Client: The target is bacterial 6-carboxy-5,6,7,8-tetrahydropterin synthase: MPWLLKIVDSFGAAHFLRNYRGKCENLHGHNWRVELEVFGDKLDKTGLVLDFKLLKRILKEVLDRLDHRLINEIEPFDKINPSSENIARFIFEEVAGKLPEGVKVHSVTVWESDSACAKYFQE

The starting nanobody, numbered sequentially along its chain, is: QWQLVESGGGLVQAGGSLRLSCTASGFTGIPLIMGWYRQTAGNEREWVAFILKDGLTAYADSVKGRFTISRDNAKNTVYLQMNSLKPEDTAVYYCAALASLDSPQSWGQGTPVTVSS

Computed backbone of the complex, before any changes:
Amino acid sequence: MPWLLKIVDSFGAAHFLRNYRGKCENLHGHNWRVELEVFGDKLDKTGLVLDFKLLKRILKEVLDRLDHRLINEIEPFDKINPSSENIARFIFEEVAGKLPEGVKVHSVTVWESDSACAKYFQE
Amino acid sequence: QWQLVESGGGLVQAGGSLRLSCTASGFTGIPLIMGWYRQTAGNEREWVAFILKDGLTAYADSVKGRFTISRDNAKNTVYLQMNSLKPEDTAVYYCAALASLDSPQSWGQGTPVTVSS
Repeated sequence: MPWLLKIVDSFGAAHFLRNYRGKCENLHGHNWRVELEVFGDKLDKTGLVLDFKLLKRILKEVLDRLDHRLINEIEPFDKINPSSENIARFIFEEVAGKLPEGVKVHSVTVWESDSACAKYFQE
Repeated sequence: QWQLVESGGGLVQAGGSLRLSCTASGFTGIPLIMGWYRQTAGNEREWVAFILKDGLTAYADSVKGRFTISRDNAKNTVYLQMNSLKPEDTAVYYCAALASLDSPQSWGQGTPVTVSS
């Protein structure tokens, strides 16, 4: 039976979408709220799936690459639009590559506003 | 109210150079991002180059290696040095600025550039 661990962080950055309804969007900023869920089915000797301090450090390392930047200049967003959907996938894949054995990313949710989010998840 | 005032457009032969400038007036502080879009006749506006207040730059593939963006934060001015101009670069060039993450992007009125073959 797995446990889910959830942490929340945020970053602020500028972006624009190319070819949105046939045109480039204006530059605009968001303060994205990021929710990361990871899962594991084993506890260590102290009863933890993963230390929240480590999990927060991993997420912060990924978000720091985007924070206070124009996301469009950062690979792969120099080639694909930095939509909230693609940003969620980017964070998911980057965190997945940094997790220790036995812990997997369940989902990443990015909120572009209080009322709209995109989630990238493993079924 | 703040404004973006462009200058430096004109007519030039292919292979030539132009330097565009744009000054932001009425801003409090230094804009986070300044830069340029362009629009050719019958097409949508496309981005050209942007520069962040810390000097980081981004260029569209079509202008990389030929155009150079720079800024003077003391004057709130952005420059676009356009070298090796091609007829395809013919467009109205619009200055743009993002004052902060919380503000909408601002537009200049545009300055036409014509590159004759």

Consultant: Every structure and binding outcome here is predicted rather than measured.

Client: What happens with Ile33 to Val, in the binder's CDR1?

Consultant: That variant comes out behind the starting design in the prediction. Ile33 rests against the target's Leu27 and Leu70, whereas with valine the model cannot place the binder confidently. Valine keeps the branched shape but is a carbon shorter, so it may not reach as well toward the two leucines. The starting design remains the running best.

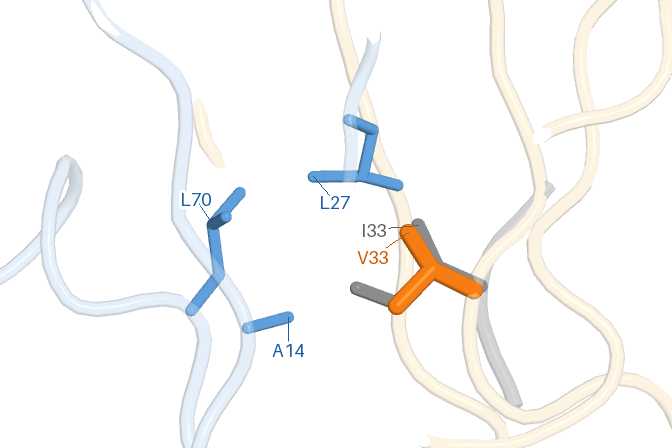
Ile33 to Val beside target Ala14, Leu27 and Leu70, with the old side chain gray, the new one orange and target residues blue. Here and below, any dashes link polar atoms that lie close in one sampled model; the description keeps to bonds found in a majority of the models.

Client: And Ala58 to Asn, in CDR2?

Consultant: It is less likely to bind, by the model. Ala58 only grazes target Leu70 and Glu73, and the asparagine variant has no reliable pose to inspect. A larger, polar amide may fit poorly beside the leucine, though such faint contacts explain little. Alanine stays.

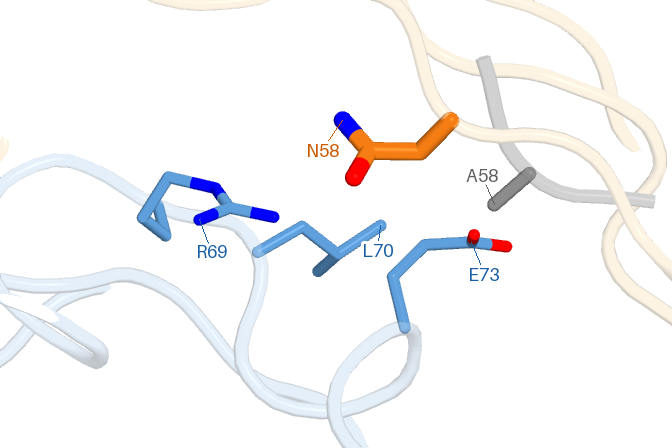
Ala58 to Asn, with target Arg69, Leu70 and Glu73.

Client: How does Asp102 to Ser, in CDR3, fare?

Consultant: It comes out about level with the running best. Asp102 brushes target Asn31, and serine makes no consistent contact with the target. The negative charge seems to contribute little here, and the mutation is not carried forward.

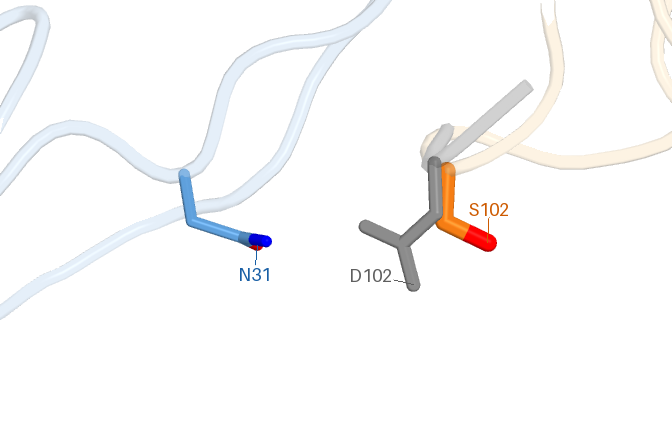
Asp102 to Ser, shown with target Asn31.

Client: What about its neighbor, Leu101 to Ala?

Consultant: This one falls far behind in the prediction. Leu101 lies across target Gly12, Ala13, Ala14 and Gly29, all in strands, and with alanine no convincing complex forms. Glycine and alanine offer little bulk of their own, so the binder probably has to supply a long nonpolar side chain to cover this surface. Leucine is retained.

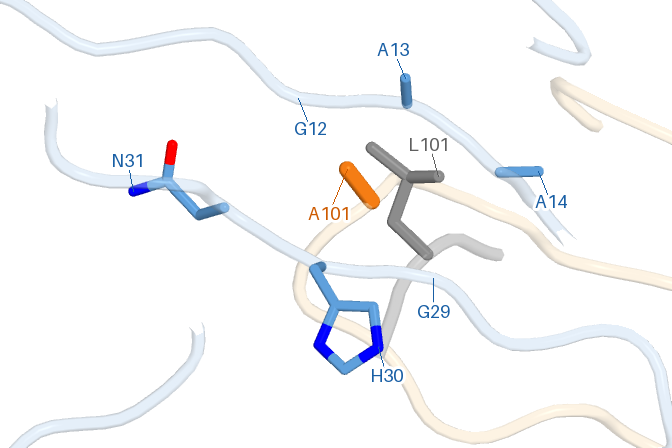
Leu101 to Ala, with target Gly12, Ala13, Ala14, Gly29, His30 and Asn31.

Client: What does Phe50 to Trp do in CDR2?

Consultant: By the model, it makes the nanobody far less likely to bind. Phe50 nestles against a hydrophobic cluster on the target, made of Phe16, Leu27 and Leu70. With tryptophan, the binder's placement becomes uncertain. Both residues are aromatic, so I suspect the larger double ring does not fit the space. Phe50 stays.

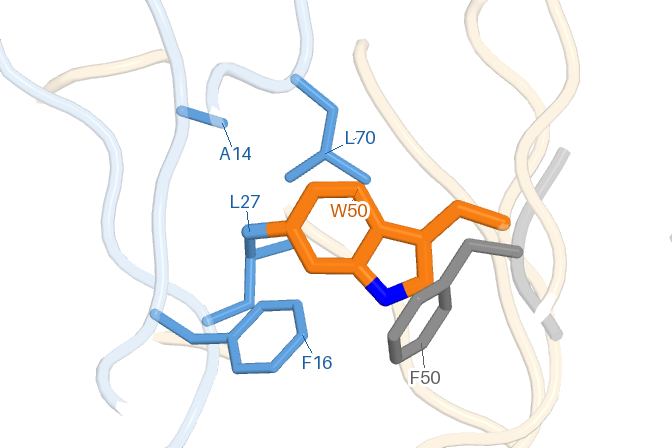
Phe50 to Trp among target Ala14, Phe16, Leu27 and Leu70.

Client: And Leu98 to Gln, in CDR3?

Consultant: The prediction puts it far behind. Leu98 presses against Leu27 and His28 of the target, while the glutamine variant yields no trustworthy pose. A likely reason is that an amide is costly to bury without hydrogen-bond partners, and it also lacks leucine's shape. The mutation is dropped.

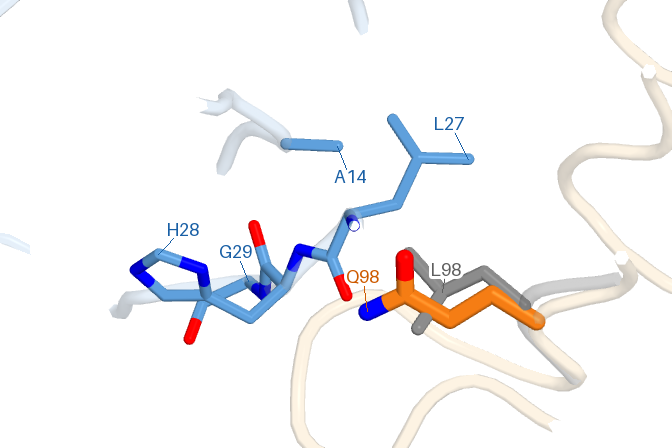
Leu98 to Gln, laid onto the earlier design's pose, with target Ala14, Leu27, His28 and Gly29.

Client: How about Leu52 to Glu, in CDR2?

Consultant: This variant comes out ahead in the prediction and becomes the running best. Leu52 touches only Arg69 on the target. Glutamate keeps that contact, forms a salt bridge with the arginine, reaches target Leu70 and Glu73, and hydrogen-bonds to the Leu70 backbone. It also sits near the negative charge of Glu73, but the new polar interactions with this loop appear to outweigh any repulsion.

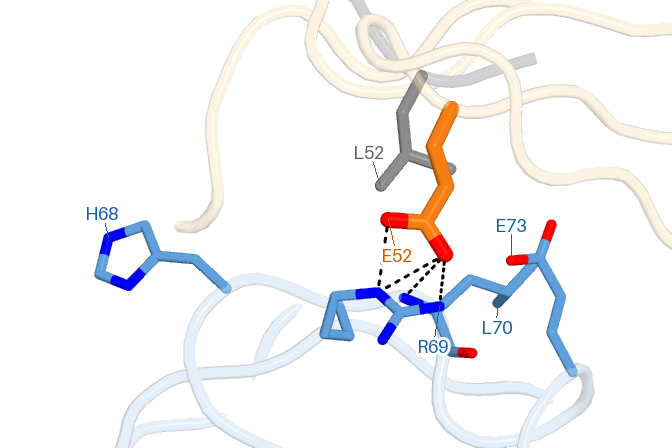
Leu52 to Glu, with target His68, Arg69, Leu70 and Glu73.

Client: At the same position, what comes of Glu52 to Arg?

Consultant: It is far less likely to bind than the running best, by the model. The carboxylate that pairs with target Arg69 and bonds to the Leu70 backbone is gone, and no dependable pose emerges. A long, positive side chain facing another arginine plausibly brings both repulsion and crowding. Glu52 is kept.

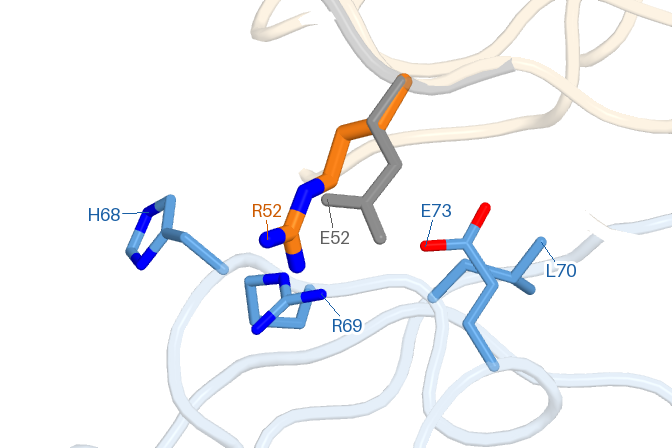
Glu52 to Arg, laid onto the earlier design's pose, with target His68, Arg69, Leu70 and Glu73.

Client: What about Phe50 to Tyr?

Consultant: That lands far behind in the prediction. Phenylalanine contacts target Phe16, Leu27 and Leu70, but with tyrosine the model settles on no clear arrangement. The only addition is a hydroxyl, which suggests that this nonpolar cluster has no room for it or no partner to bond with it. Phenylalanine remains.

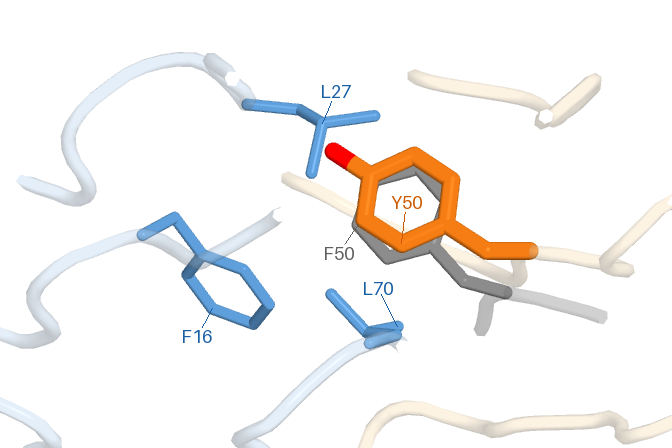
Phe50 to Tyr, next to target Phe16, Leu27 and Leu70.

Client: And Ala58 to Thr?

Consultant: By the model, this variant is more likely to bind, so Thr58 joins Glu52 in the running best. In the Glu52 design, alanine already rests on target Glu73, and threonine does the same. Elsewhere, binder Leu98 regains its contact with target Leu27. Threonine's compact, branched shape may suit this spot better than asparagine's, but those two variants also differ at position 52, and the local contacts give no clear reason.

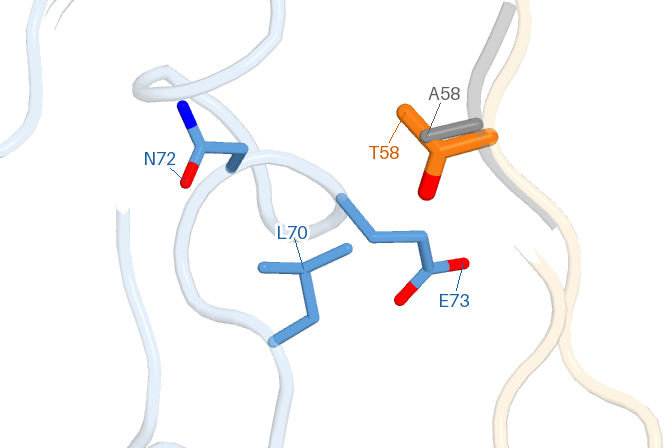
Ala58 to Thr, with target Leu70, Asn72 and Glu73.

Client: With Thr58 in place, how does Phe50 to Tyr do?

Consultant: It again comes out far behind in the prediction. The ring's fit against target Phe16, Leu27 and Leu70 gives way to an uncertain pose. The change at 58 apparently does nothing to accommodate the hydroxyl, and the running best is unchanged.

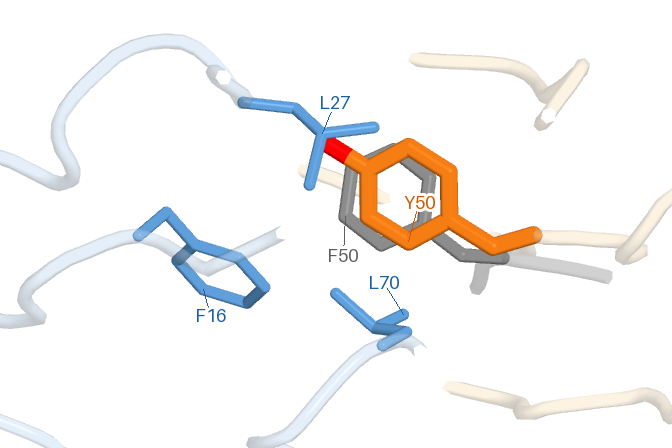
Phe50 to Tyr in the Thr58 design, with target Phe16, Leu27 and Leu70.

Client: What happens with Glu52 to Tyr?

Consultant: The nanobody becomes far less likely to bind, by the model. Glutamate offers a salt bridge to target Arg69 and a hydrogen bond to the backbone of Leu70, whereas the tyrosine variant cannot be positioned with confidence. Its large, rigid side chain may be too much to fit against that loop. Glu52 stays.

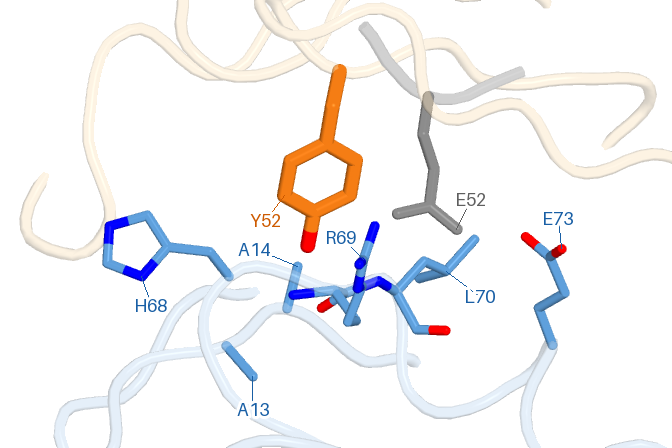
Glu52 to Tyr, with target Ala13, Ala14, His68, Arg69, Leu70 and Glu73.

Client: And Leu56 to Arg, also in CDR2?

Consultant: It moves ahead in the prediction, and Arg56 is carried forward with Glu52 and Thr58. Leu56 lies against target Arg69 and Glu73. Arginine keeps only the Arg69 contact and brings two positive charges close together, so the contacts do not explain the gain. Perhaps a polar side chain is simply more comfortable here than leucine.

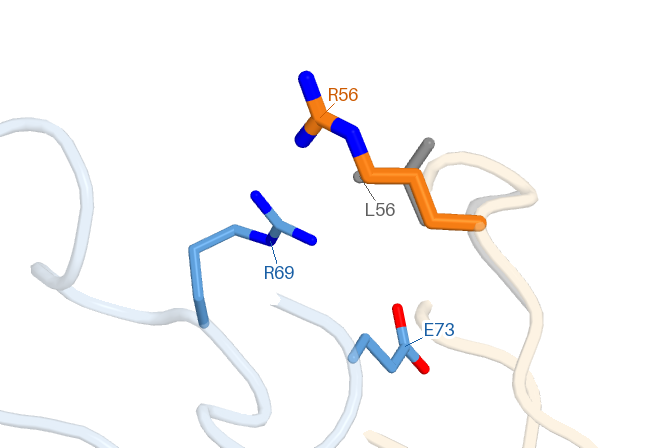
Leu56 to Arg, beside target Arg69 and Glu73.

Client: How does Phe50 to Met compare?

Consultant: It comes out behind the running best in the prediction. Methionine still touches target Leu27 and Leu70 but loses Phe16. A flexible nonpolar chain seems to be a partial substitute, less damaging than tyrosine or tryptophan but missing the contact between aromatic rings. Phe50 is retained.

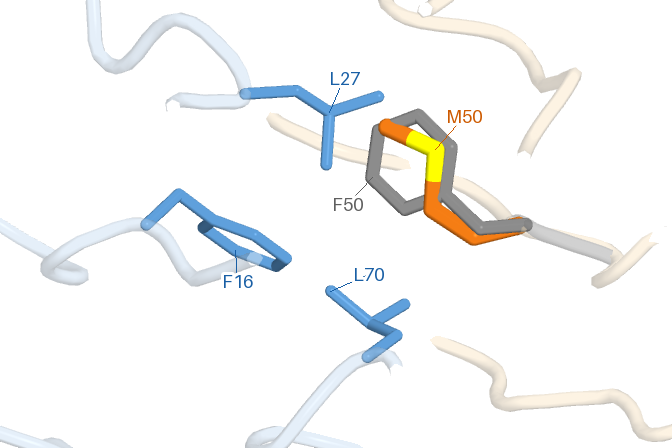
Phe50 to Met, with target Phe16, Leu27 and Leu70.

Client: What about Thr57 to Asp, in CDR2?

Consultant: The prediction is essentially unchanged. Threonine and aspartate both just skim target Glu73, probably too lightly for the added negative charge to matter. The running best keeps Thr57.

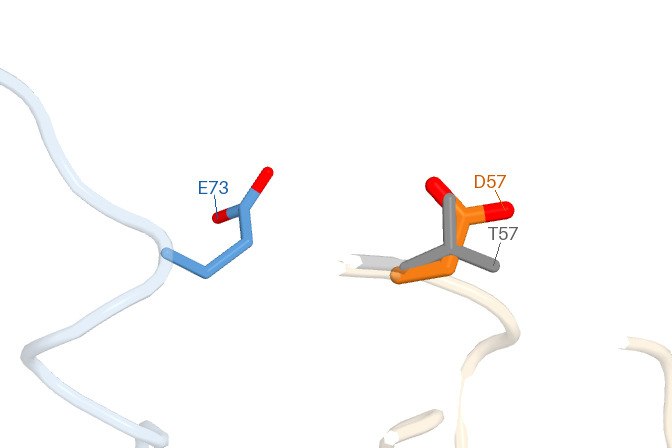
Thr57 to Asp, shown with target Glu73.

Client: And Glu52 to His?

Consultant: It is about as likely to bind as the running best, by the model. Histidine gives up the salt bridge and the contacts with target Leu70, but stays against Arg69 and hydrogen-bonds to the backbone of target His68. Binder Arg56 also picks up a contact with target Glu73. The salt bridge therefore looks replaceable, and what may count is a moderately sized polar residue that bonds to this loop's backbone. Glu52 stays in place.

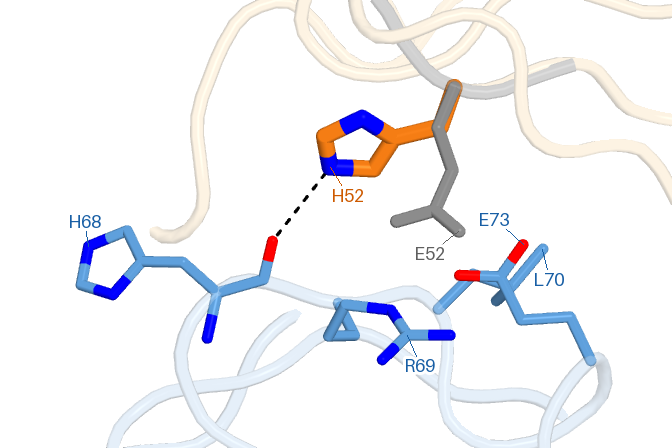
Glu52 to His, with target His68, Arg69, Leu70 and Glu73.

Client: What does Arg56 to Asn do?

Consultant: The two come out roughly even in the prediction. Asparagine makes only glancing contact with target Arg69 and Glu73, shedding both arginine's packing and its unfavorable charge pairing. That fits the idea that polarity matters more here than any specific contact. Arg56 is kept.

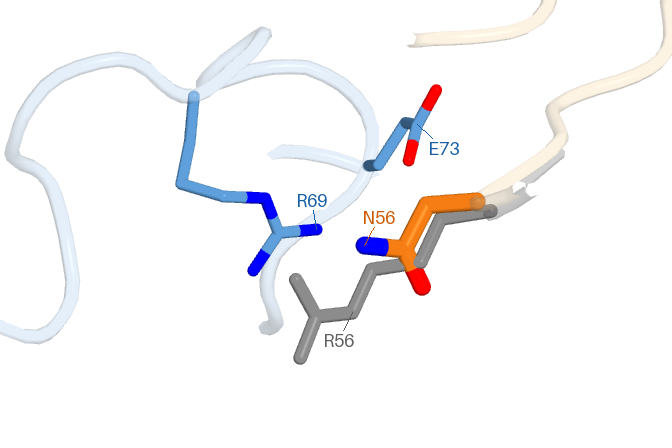
Arg56 to Asn, near target Arg69 and Glu73.

Client: And Leu98 to Val, in CDR3?

Consultant: That variant is far less likely to bind, by the model. Valine still meets target Leu27 but no longer reaches His28, and binder Leu101 loses its contact with target Gly29. Taken with the glutamine variant, this suggests that position 98 needs reach as well as nonpolar character, perhaps partly to keep the rest of CDR3 seated. Leu98 stays.

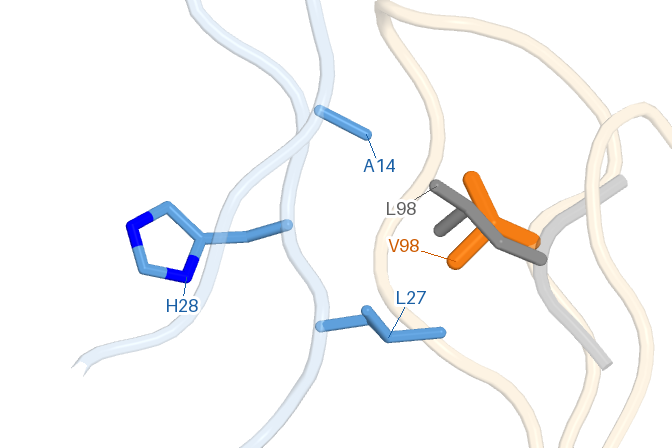
Leu98 to Val, with target Ala14, Leu27 and His28.

Client: Which design is best overall?

Consultant: The one combining Leu52 to Glu, Leu56 to Arg and Ala58 to Thr. It comes out far ahead of the starting design in the prediction, although its modelled interface is only moderately confident. Its sequence is: QWQLVESGGGLVQAGGSLRLSCTASGFTGIPLIMGWYRQTAGNEREWVAFIEKDGRTTYADSVKGRFTISRDNAKNTVYLQMNSLKPEDTAVYYCAALASLDSPQSWGQGTPVTVSS

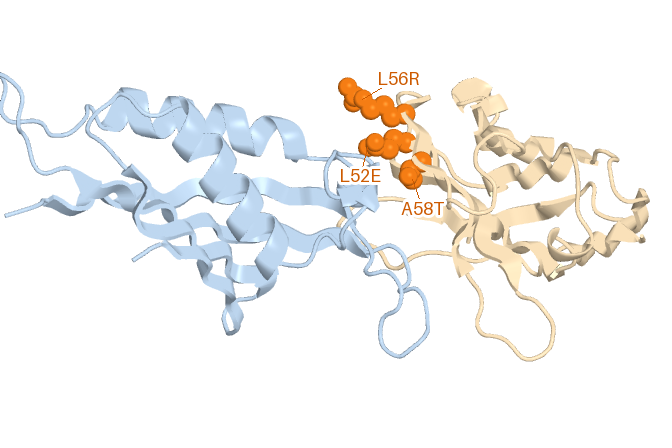
The whole final complex, with the target pale blue, the binder pale orange and the side chains that differ from the start as orange spheres.

Client: So what does this target want from a binder?

Consultant: The predictions favor a closely fitted nonpolar center. The binder's Phe50 meets target Phe16, Leu27 and Leu70, with Ile33 sharing the two leucines. In CDR3, Leu98 reaches target Leu27 and His28, and Leu101 covers the small strand residues. Binder Glu44, Trp47, Gln105 and Trp107 also contact the target's loops, Gln105 through a hydrogen bond to the Leu27 backbone, but no variant tests their importance.

Around target Arg69 and Glu73, the model prefers polar residues on the binder: glutamate or histidine at 52 to bond with the loop backbone, arginine or asparagine at 56, and threonine at 58. Positions 57 and 102 seem indifferent to the mutations tried.

The predictions argue against shortening the side chains at 33, 98 or 101, placing an amide at 98 or possibly 58, and putting arginine or tyrosine at 52. At 50 they favor phenylalanine's plain ring over the larger, hydroxylated and flexible substitutes alike.